The target was Peptidase M50 from Actinomycetes.

Target sequence: MIAEQDAADDLIPPGVATVRAVRERASIIGAVTATLANPDMRRVVVVAGPELPDAFCAAVVARLMLVERLDVEVALVLPAPTLATKIYELPFGAPAVELAQSGAAVELPLVRDDAAIVLLGRAHQRGVDGDLGGESYVDNDLLYRGRTKGVVIEPLMTMPGVRAKVDRRWRSSWLTGRAVQTGAPQLVVDRDGVPGPRPVKRSTFYRHHVNWKLVRP

Starting minibinder sequence: MIEELFRRVREFFRDEEDYEHFVSRFRREASEEDIERLREFLDRLPGLSEEEFFQGKGAFIFYFLDRF

The two are predicted to dock like this:
Amino acid sequence: MIAEQDAADDLIPPGVATVRAVRERASIIGAVTATLANPDMRRVVVVAGPELPDAFCAAVVARLMLVERLDVEVALVLPAPTLATKIYELPFGAPAVELAQSGAAVELPLVRDDAAIVLLGRAHQRGVDGDLGGESYVDNDLLYRGRTKGVVIEPLMTMPGVRAKVDRRWRSSWLTGRAVQTGAPQLVVDRDGVPGPRPVKRSTFYRHHVNWKLVRP
Amino acid sequence: MIEELFRRVREFFRDEEDYEHFVSRFRREASEEDIERLREFLDRLPGLSEEEFFQGKGAFIFYFLDRF
């Protein structure tokens, strides 16, 4: 079990071997390494705290992706409803603990970006000064060209794995695909509520070439 | 050679460990056809506008990152 440092104690069953972590690269590396030291490890249960819980879960899954251990089943214990619980149709709180113990995993598409950051809920691509100038594609289909408020990106439980839409006040349609590619003079990328450290000219979200295994109802 | 191709694909990665894993898998698993397709793709990138580059990057993801 990998638990965020501020995860609620009542979401951590007594007597279960638990490693505590914070959402920092070295801490996540240490927690995943310690957990995978057991060669018979079949399932990692991730217990998130109350702040940006999807981002903590994503950081653990990204580490599994980077060490090529997506063969390990993942169970997510979030303290309250999140975009990830909605997208993946997951319970939260005590019911999520019960599911983690008794549930079966399924193979699902895993969405990550060109910075090797996993996306479990929602990403936003925005302009530095408000409007996003440039263009975006979902596979070979144009999503927008010119100016927009931004681009919204979410994982899917089904192939092709990724969906995106322009961010605007009224109705916009999702396009689905394997990849969402955006280019602009400057764009700011937020992933599961975590802002990127600097503006970039390109941002791509895509289905990773290996599925992950998520415990679901 | 293949090392020059790897230097040219570096720009598609913003994480060093991610790049190293792609290179490692490509060395292990790529056929001669995969290598030739990577070379052809990279040779076409110079001279593309920004718009054309983003359209071309879609092909990189589907062929190379979907397998490696």

All structures and binding outcomes here were computed, not measured.

The first trial, Glu17Gln+Asp18His+Arg25Lys+Arg28Tyr, altered the binder's second helix. Glu17 had formed salt bridges with target Arg25 and Arg63, and Asp18 with target Arg112. Binder Arg25 had hydrogen-bonded to target His209, while Arg28 grazed target Glu68. With these replacements, the predicted complex was far weaker than with the starting design, which remained the running best. No reliable pose emerged. Removing two acids that faced arginines was a plausible cause, though neither change was isolated.

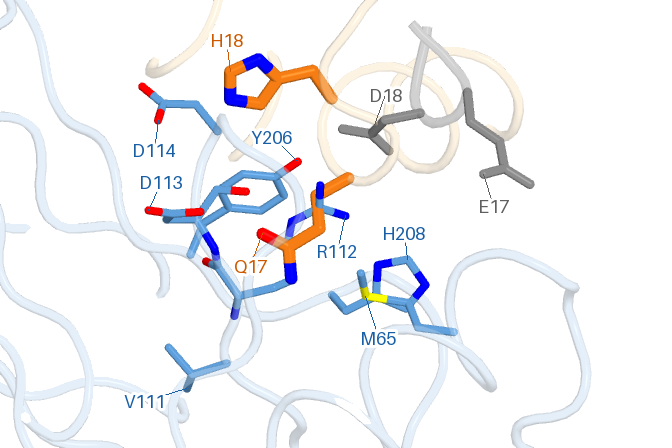
Asp18His and Glu17Gln overlaid on the earlier pose near target Arg112, with old side chains gray, new ones orange and target residues blue. Only one of the repeated predictions is pictured each time, with dashes for its possible hydrogen bonds; only those that persist from model to model count as bonds in the text.

Trial 2 made His21Asn in the same helix, where histidine had packed against target Leu66 and hydrogen-bonded to its backbone and to target Glu68. This binder was predicted to stick better than the running best, and Asn21 was carried forward. Its smaller amide kept only the bond to the Leu66 backbone, so the contacts did not explain the gain.

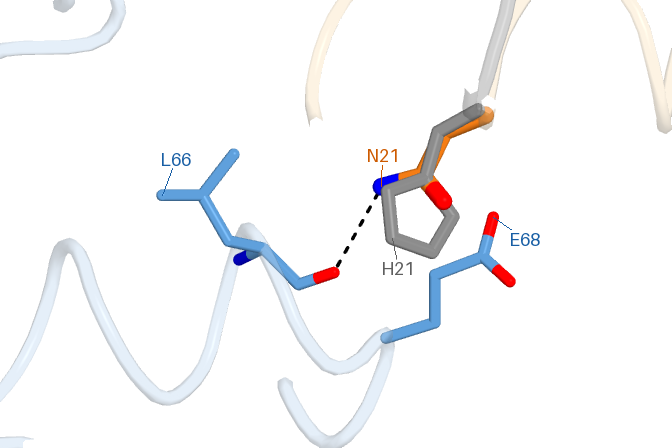
His21Asn beside target Leu66 and Glu68.

Trial 3 combined Asp15Ile+Arg25Leu+Phe53Tyr. Asp15, in the loop before the second helix, had paired with target Arg25 and touched Ala116. Binder Arg25 had paired with target Glu68 and touched His209, and Phe53, in the fourth helix, had rested on target Arg202. The computed verdict was sharply reduced binding. The variant could not be placed with confidence, perhaps because hydrocarbon side chains could replace neither salt bridge.

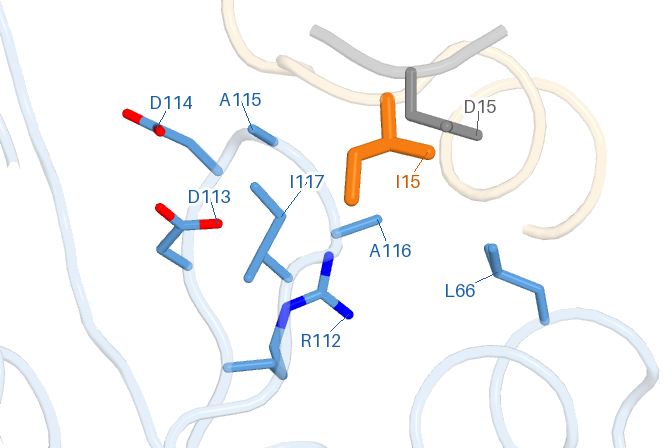
Asp15Ile overlaid on the earlier pose near target Ala116.

Trial 4 tested Asp15Met+Asn21Phe+Gly58His. Asp15 had bridged to target Arg25, Asn21 had bonded to the target's Leu66 backbone, and the backbone of Gly58, in the fourth helix, had bonded to target Gln181. Once these replacements were introduced, the modelled complex was much weaker. Met15 found no stable partner, Phe21 lay against target His209, and His58 hydrogen-bonded to target Asp139. Although new contacts appeared elsewhere, binder Arg14 lost its hold on target Asp114, suggesting that the loop had been dislodged.

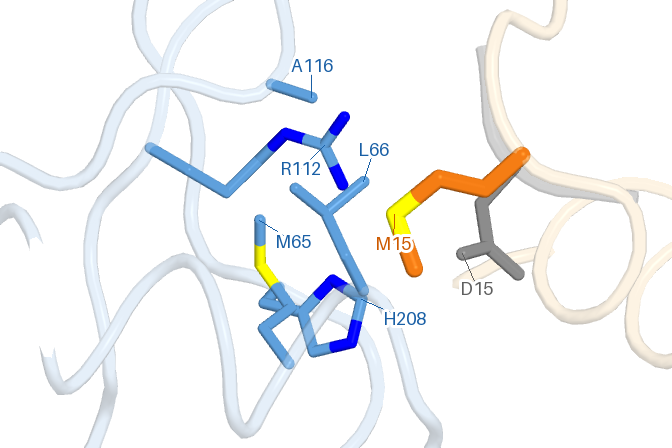
Asp15Met near target Arg112 and Ala116, with the old binder overlaid on the new pose.

Trial 5 made Asp34Glu in the third helix, at a position without lasting target contact. The variant was predicted to stick about as well as the running best and was not adopted. Glu34 also found no partner, and a longer acid away from the interface presumably mattered little.

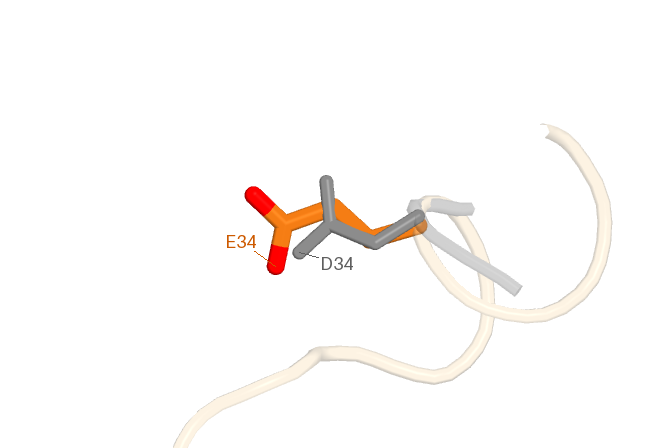
Asp34Glu, with no target residue near enough to draw.

Trial 6 introduced Arg14Leu+Asp18Gln+Leu65Ile. The loop residue Arg14 had held target Asp114 through a salt bridge and a backbone-to-backbone hydrogen bond, touched target Ala115 and Val200, and bonded to the target's Arg202 backbone. Asp18 had paired with target Arg112, and Leu65, in the fourth helix, had leaned on target Tyr206. The predicted verdict was greatly reduced binding, without a dependable pose. Losing two neighbouring charge pairs was a likely contributor.

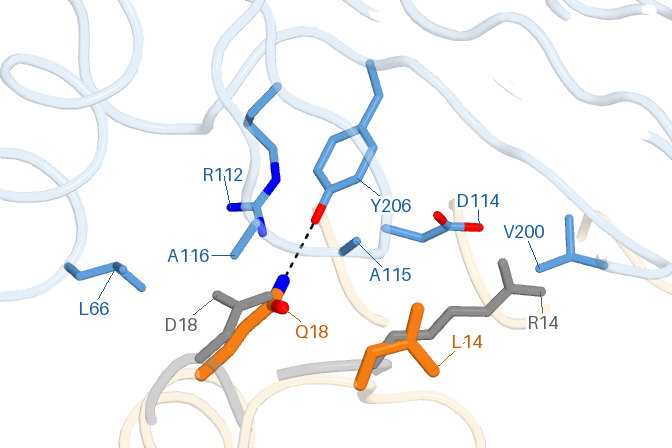
Arg14Leu and Asp18Gln near target Arg112 and Asp114.

Trial 7, Arg14Glu+Asp18Asn+Phe53Ile, changed the binder's partners for target Asp114, Arg112 and Arg202, respectively. With these in place, the computed complex was far weaker, and its geometry was uncertain. Glu14 would have set an acid against Asp114, and Asn18 offered Arg112 no charge, so poor electrostatic matching was a reasonable inference.

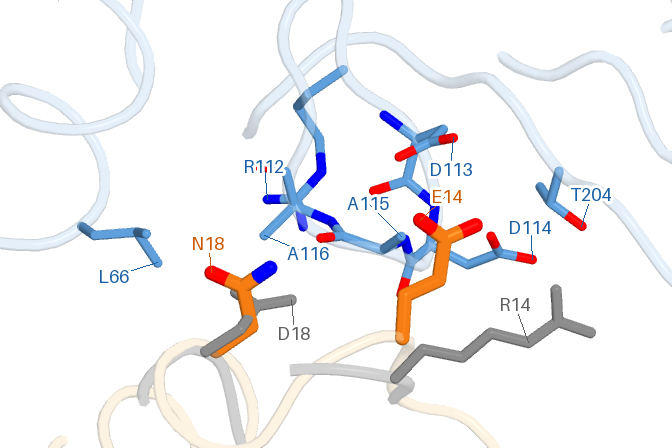
Arg14Glu and Asp18Asn overlaid on the earlier pose near target Arg112 and Asp114.

Trial 8 made Arg14Trp+Gly58Leu+Ile61Phe. Arg14 had held target Asp114, Gly58 had bonded to target Gln181, and Ile61 had nestled among target Ala179, Gln181, Thr204 and Tyr206. This binder was expected to stick far worse than the running best. No trustworthy pose was found. Bulky side chains may have crowded a close-fitting surface, besides costing the salt bridge at position 14.

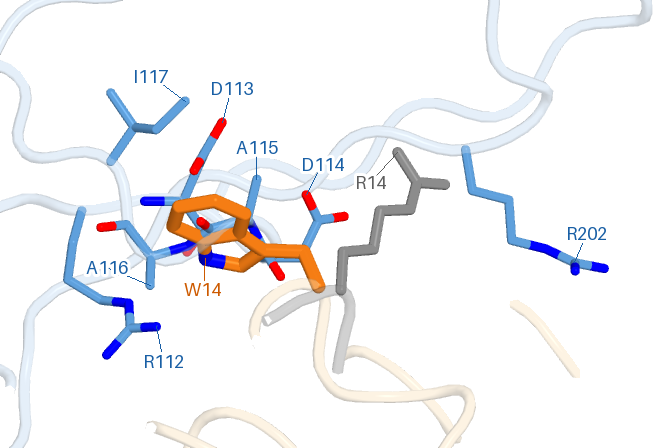
Arg14Trp overlaid on the earlier pose near target Asp114 and Arg202.

Trial 9 tested Asp66Ser alone, near the end of the fourth helix, where the acid had bridged to target Arg178 and Arg207. The modelled verdict was reduced binding. Ser66 touched target Tyr206 instead, while binder Ile61 left that ring and Phe62 moved from target Asp139 and Arg178 to Thr204. In this background, the salt bridges had probably helped to position the helix.

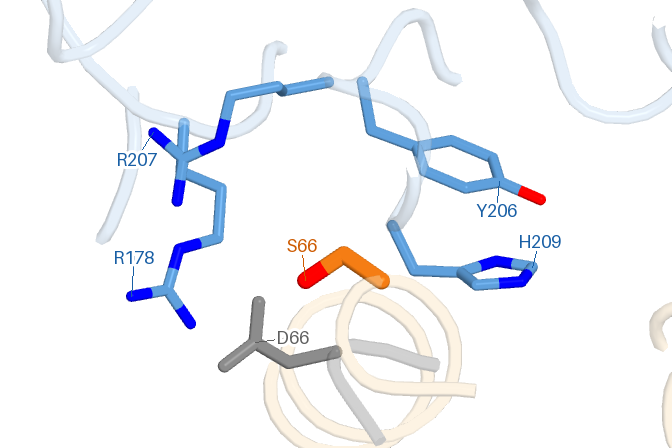
Asp66Ser with target Arg178, Tyr206 and Arg207.

Trial 10, Gln55Ala+Phe62Asp+Asp66His, stayed on that helix. Gln55 had lacked a regular partner, Phe62 had lain against target Asp139 and Arg178, and Asp66 had paired with target Arg178 and Arg207. When these replacements were made, the predicted complex was much weaker and had no well-defined arrangement. Asp62 may have been repelled by target Asp139, compounding the loss of an aromatic ring and of the acid at position 66.

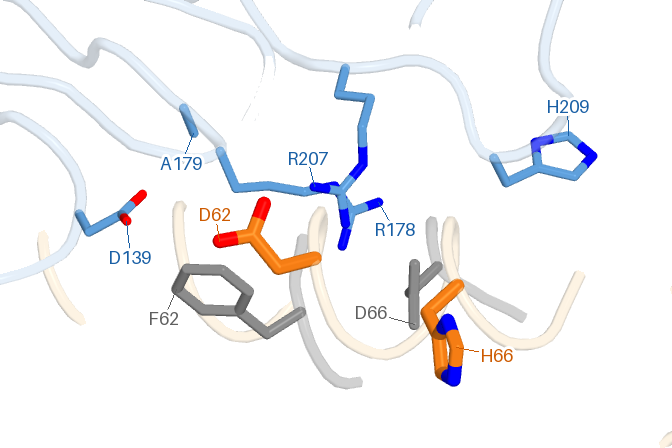
Phe62Asp and Asp66His overlaid on the earlier pose near target Asp139, Arg178 and Arg207.

Trial 11 combined Arg14Tyr+Asp15Val+Phe53Tyr+Asp66Tyr. Arg14 had paired with target Asp114, Asp15 with target Arg25, and Asp66 with target Arg178 and Arg207, while Phe53 touched target Arg202. The variant was predicted to stick worse than the running best. All four new residues still packed against the target: Tyr14 at Asp114 and Ala115, Val15 at Ala116, Tyr53 at Arg202, and Tyr66 at Arg178 and Arg207. Packing apparently did not make up for the combined loss of salt bridges.

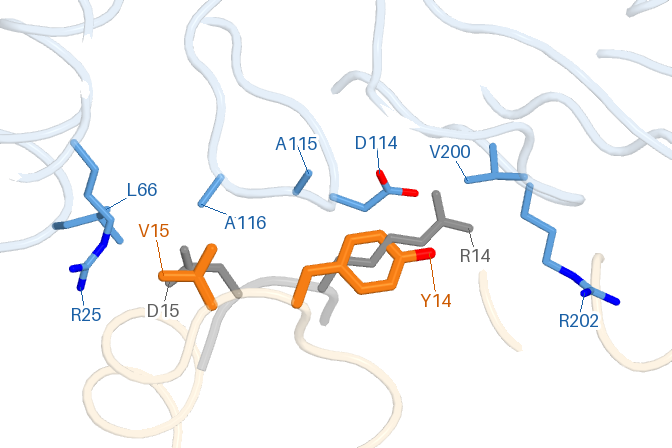
Arg14Tyr and Asp15Val with target Arg25, Asp114 and Ala116.

Trial 12 made Phe13Lys in the loop, where the ring had only brushed target Asp114. The computed verdict was severely reduced binding, with no credible pose. So slight a contact did not explain the loss. Phe13 may instead have supported the binder's own fold, holding the adjacent loop residues in place.

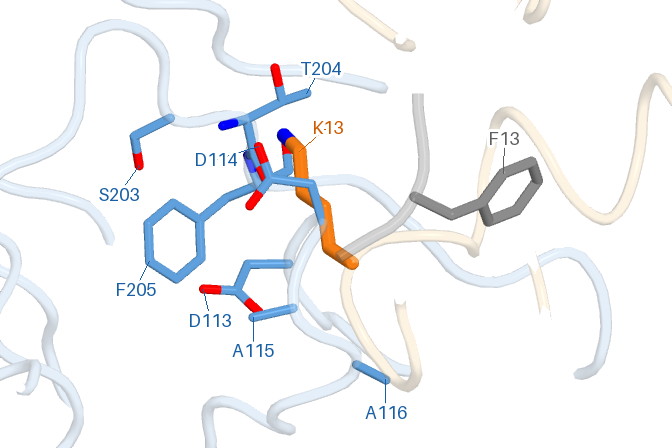
Phe13Lys overlaid on the earlier pose near target Asp114.

Trial 13 introduced Arg14Lys+Phe53Leu+Leu65Arg at positions that had engaged target Asp114, Arg202 and Tyr206, respectively. With these replacements, the modelled complex was tighter, and all three joined Asn21 in the running best. Lys14 preserved the Asp114 salt bridge and the bond to the Arg202 backbone, though not the backbone-to-backbone bond. Leu53 scarcely reached Arg202. Arg65 both packed against Tyr206 and hydrogen-bonded to it, despite lying near the like charge of target Arg112, and binder Phe54 gained contact with target Gln181. Keeping the loop's positive charge while adding a bond to Tyr206 may have helped, but no single replacement could be credited.

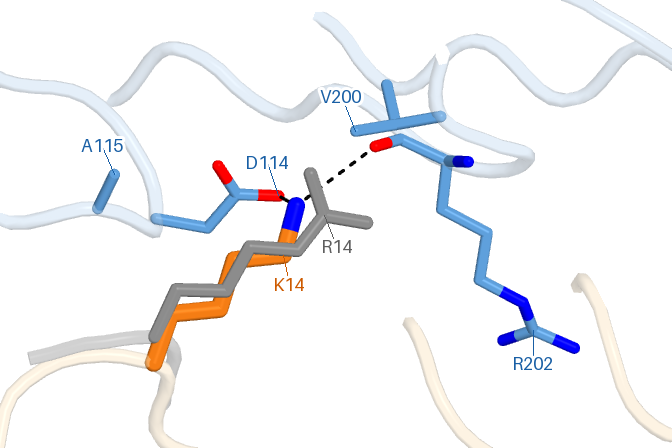
Arg14Lys with target Asp114, Ala115, Val200 and Arg202.

Trial 14 tested Glu17Leu+Asn21Trp+Arg25His+Leu53Tyr. Glu17 had bridged to target Arg25 and Arg63, and Asn21 had contacted target Leu66 and Glu68. Binder Arg25 had paired with that same Glu68, while Leu53 skimmed target Arg202. This binder was predicted to stick far worse than the running best and could not be reliably positioned. As in the first trial, losing the Glu17 salt bridges was a suspect, although the bulk of tryptophan or the other replacements could also have hurt.

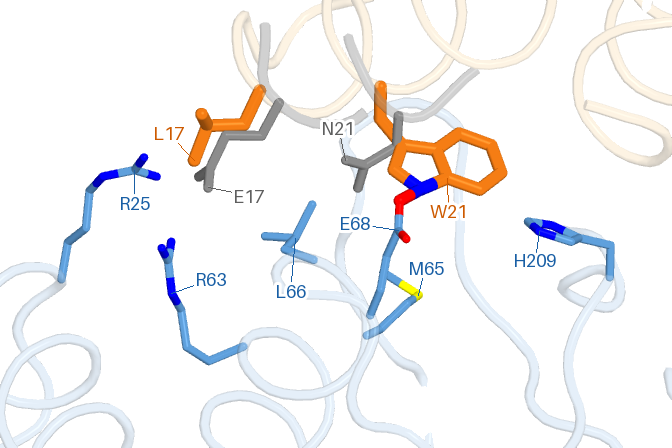
Asn21Trp and Glu17Leu near target Arg25, Arg63, Leu66 and Glu68.

Trial 15 made Asn21Tyr+Lys57Tyr+Ala59Arg+Asp66Ser. Asn21 had bonded to the target's Leu66 backbone and touched Glu68. In the fourth helix, Lys57 had sat near the like charge of target Arg202, Ala59 had made no lasting contact, and Asp66 had paired with target Arg178. The predicted verdict was improved binding, and all four were carried forward.

Tyr21 spread across target Leu66, Glu68, His208 and His209, hydrogen-bonding to both histidines, and binder Arg28 gained a salt bridge to Glu68. Tyr57 settled against target Asp114 and Thr204. Arg59 had no steady partner, and Ser66 only grazed target Arg178 and His209. The tyrosines plausibly helped by adding contact and relieving repulsion, though neither was tested alone. Asp66Ser, unfavorable by itself earlier, may have been outweighed, or may have cost less because the bridge to target Arg207 was already gone.

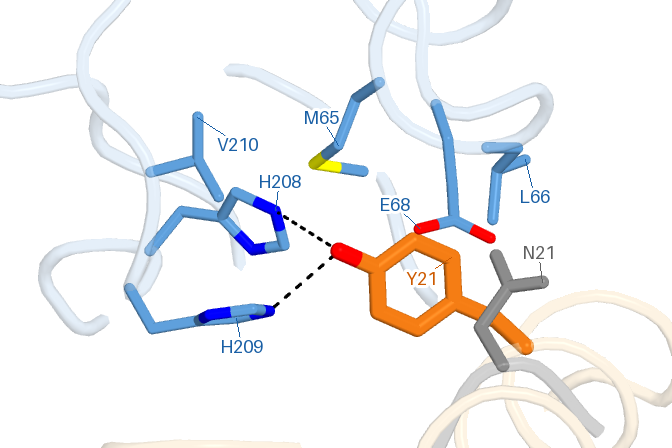
Asn21Tyr with target Leu66, Glu68, His208 and His209.

Trial 16 combined Tyr21Gln+Arg28Asn+Gly58Asn. Tyr21 had reached both target histidines, Arg28 had paired with target Glu68, and Gly58 had bonded to target Gln181. When these replacements were introduced, the computed complex was weaker. Gln21 contacted target Leu66 and Glu68 but missed the histidines, Asn28 had no stable partner, and Asn58 made only glancing contacts around Gln181. The loss of polar bonds at all three sites probably contributed.

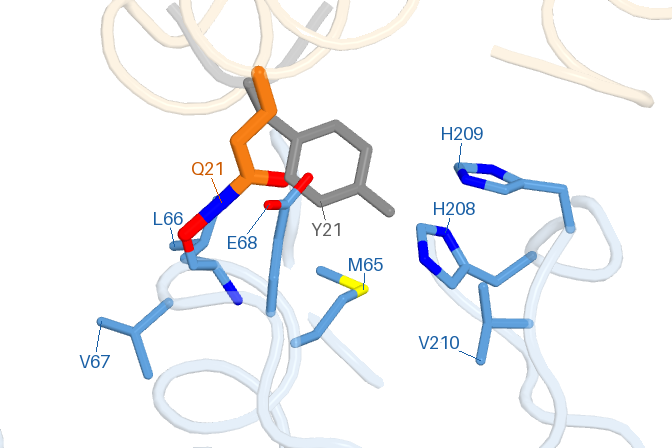
Tyr21Gln with target Leu66, Glu68, His208 and His209.

Trial 17 made Leu53Val+Tyr57Leu+Ile61Leu. Leu53 had brushed target Arg202, Tyr57 had covered target Asp114 and Thr204, and Ile61 had touched target Tyr206 while its backbone bonded to target Arg178. The variant was expected to stick far worse than the running best. Without a reliable pose the cause stayed unclear, but this face of the helix may have needed particular shapes as well as hydrophobicity.

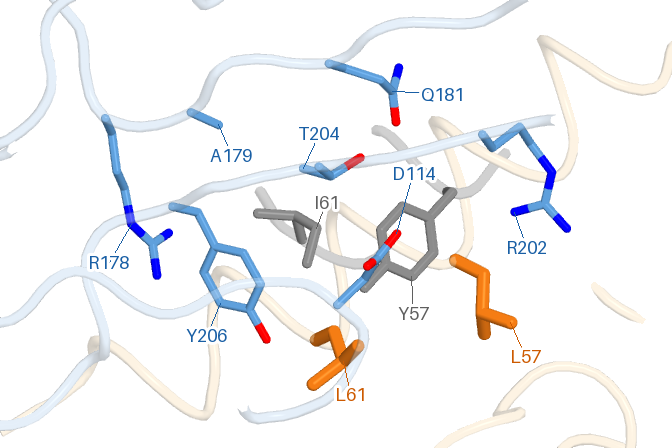
Tyr57Leu and Ile61Leu overlaid on the earlier pose near target Asp114, Thr204 and Tyr206.

The best design overall came from trial 15 and was predicted to bind far better than the start, with a confidently modelled interface. It carried Arg14Lys+His21Tyr+Phe53Leu+Lys57Tyr+Ala59Arg+Leu65Arg+Asp66Ser.

Final sequence: MIEELFRRVREFFKDEEDYEYFVSRFRREASEEDIERLREFLDRLPGLSEEELFQGYGRFIFYFRSRF

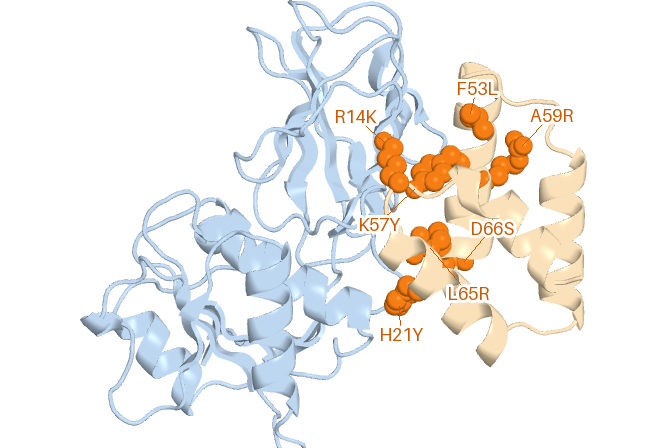
The final complex, with the target pale blue, the binder pale orange and side chains that differ from the start as orange spheres.

Overall, the predictions favored matched charges along the binder's loop and second helix: lysine or arginine at 14 for target Asp114, an acid at 17 for target Arg25 and Arg63, another at 18 for target Arg112, and arginines at 25 and 28 for target Glu68. At 21, the favored design used tyrosine, whose ring and hydroxyl suited target His208 and His209. On the fourth helix, it used the never-replaced Phe54 against the target's strands around Tyr137 and Gln181, Tyr57 against target Asp114 and Thr204, Gly58 close to target Gln181, and Ile61 and Arg65 at target Tyr206.

The predictions disfavored lysine in place of Phe13, as well as combinations that removed the native charges at 14, 15, 17 or 18, enlarged Gly58, reshaped Ile61 or put an acid at 62. They also disfavored removing Asp66 on its own. Because most replacements came in groups, these preferences were better supported as a pattern than position by position.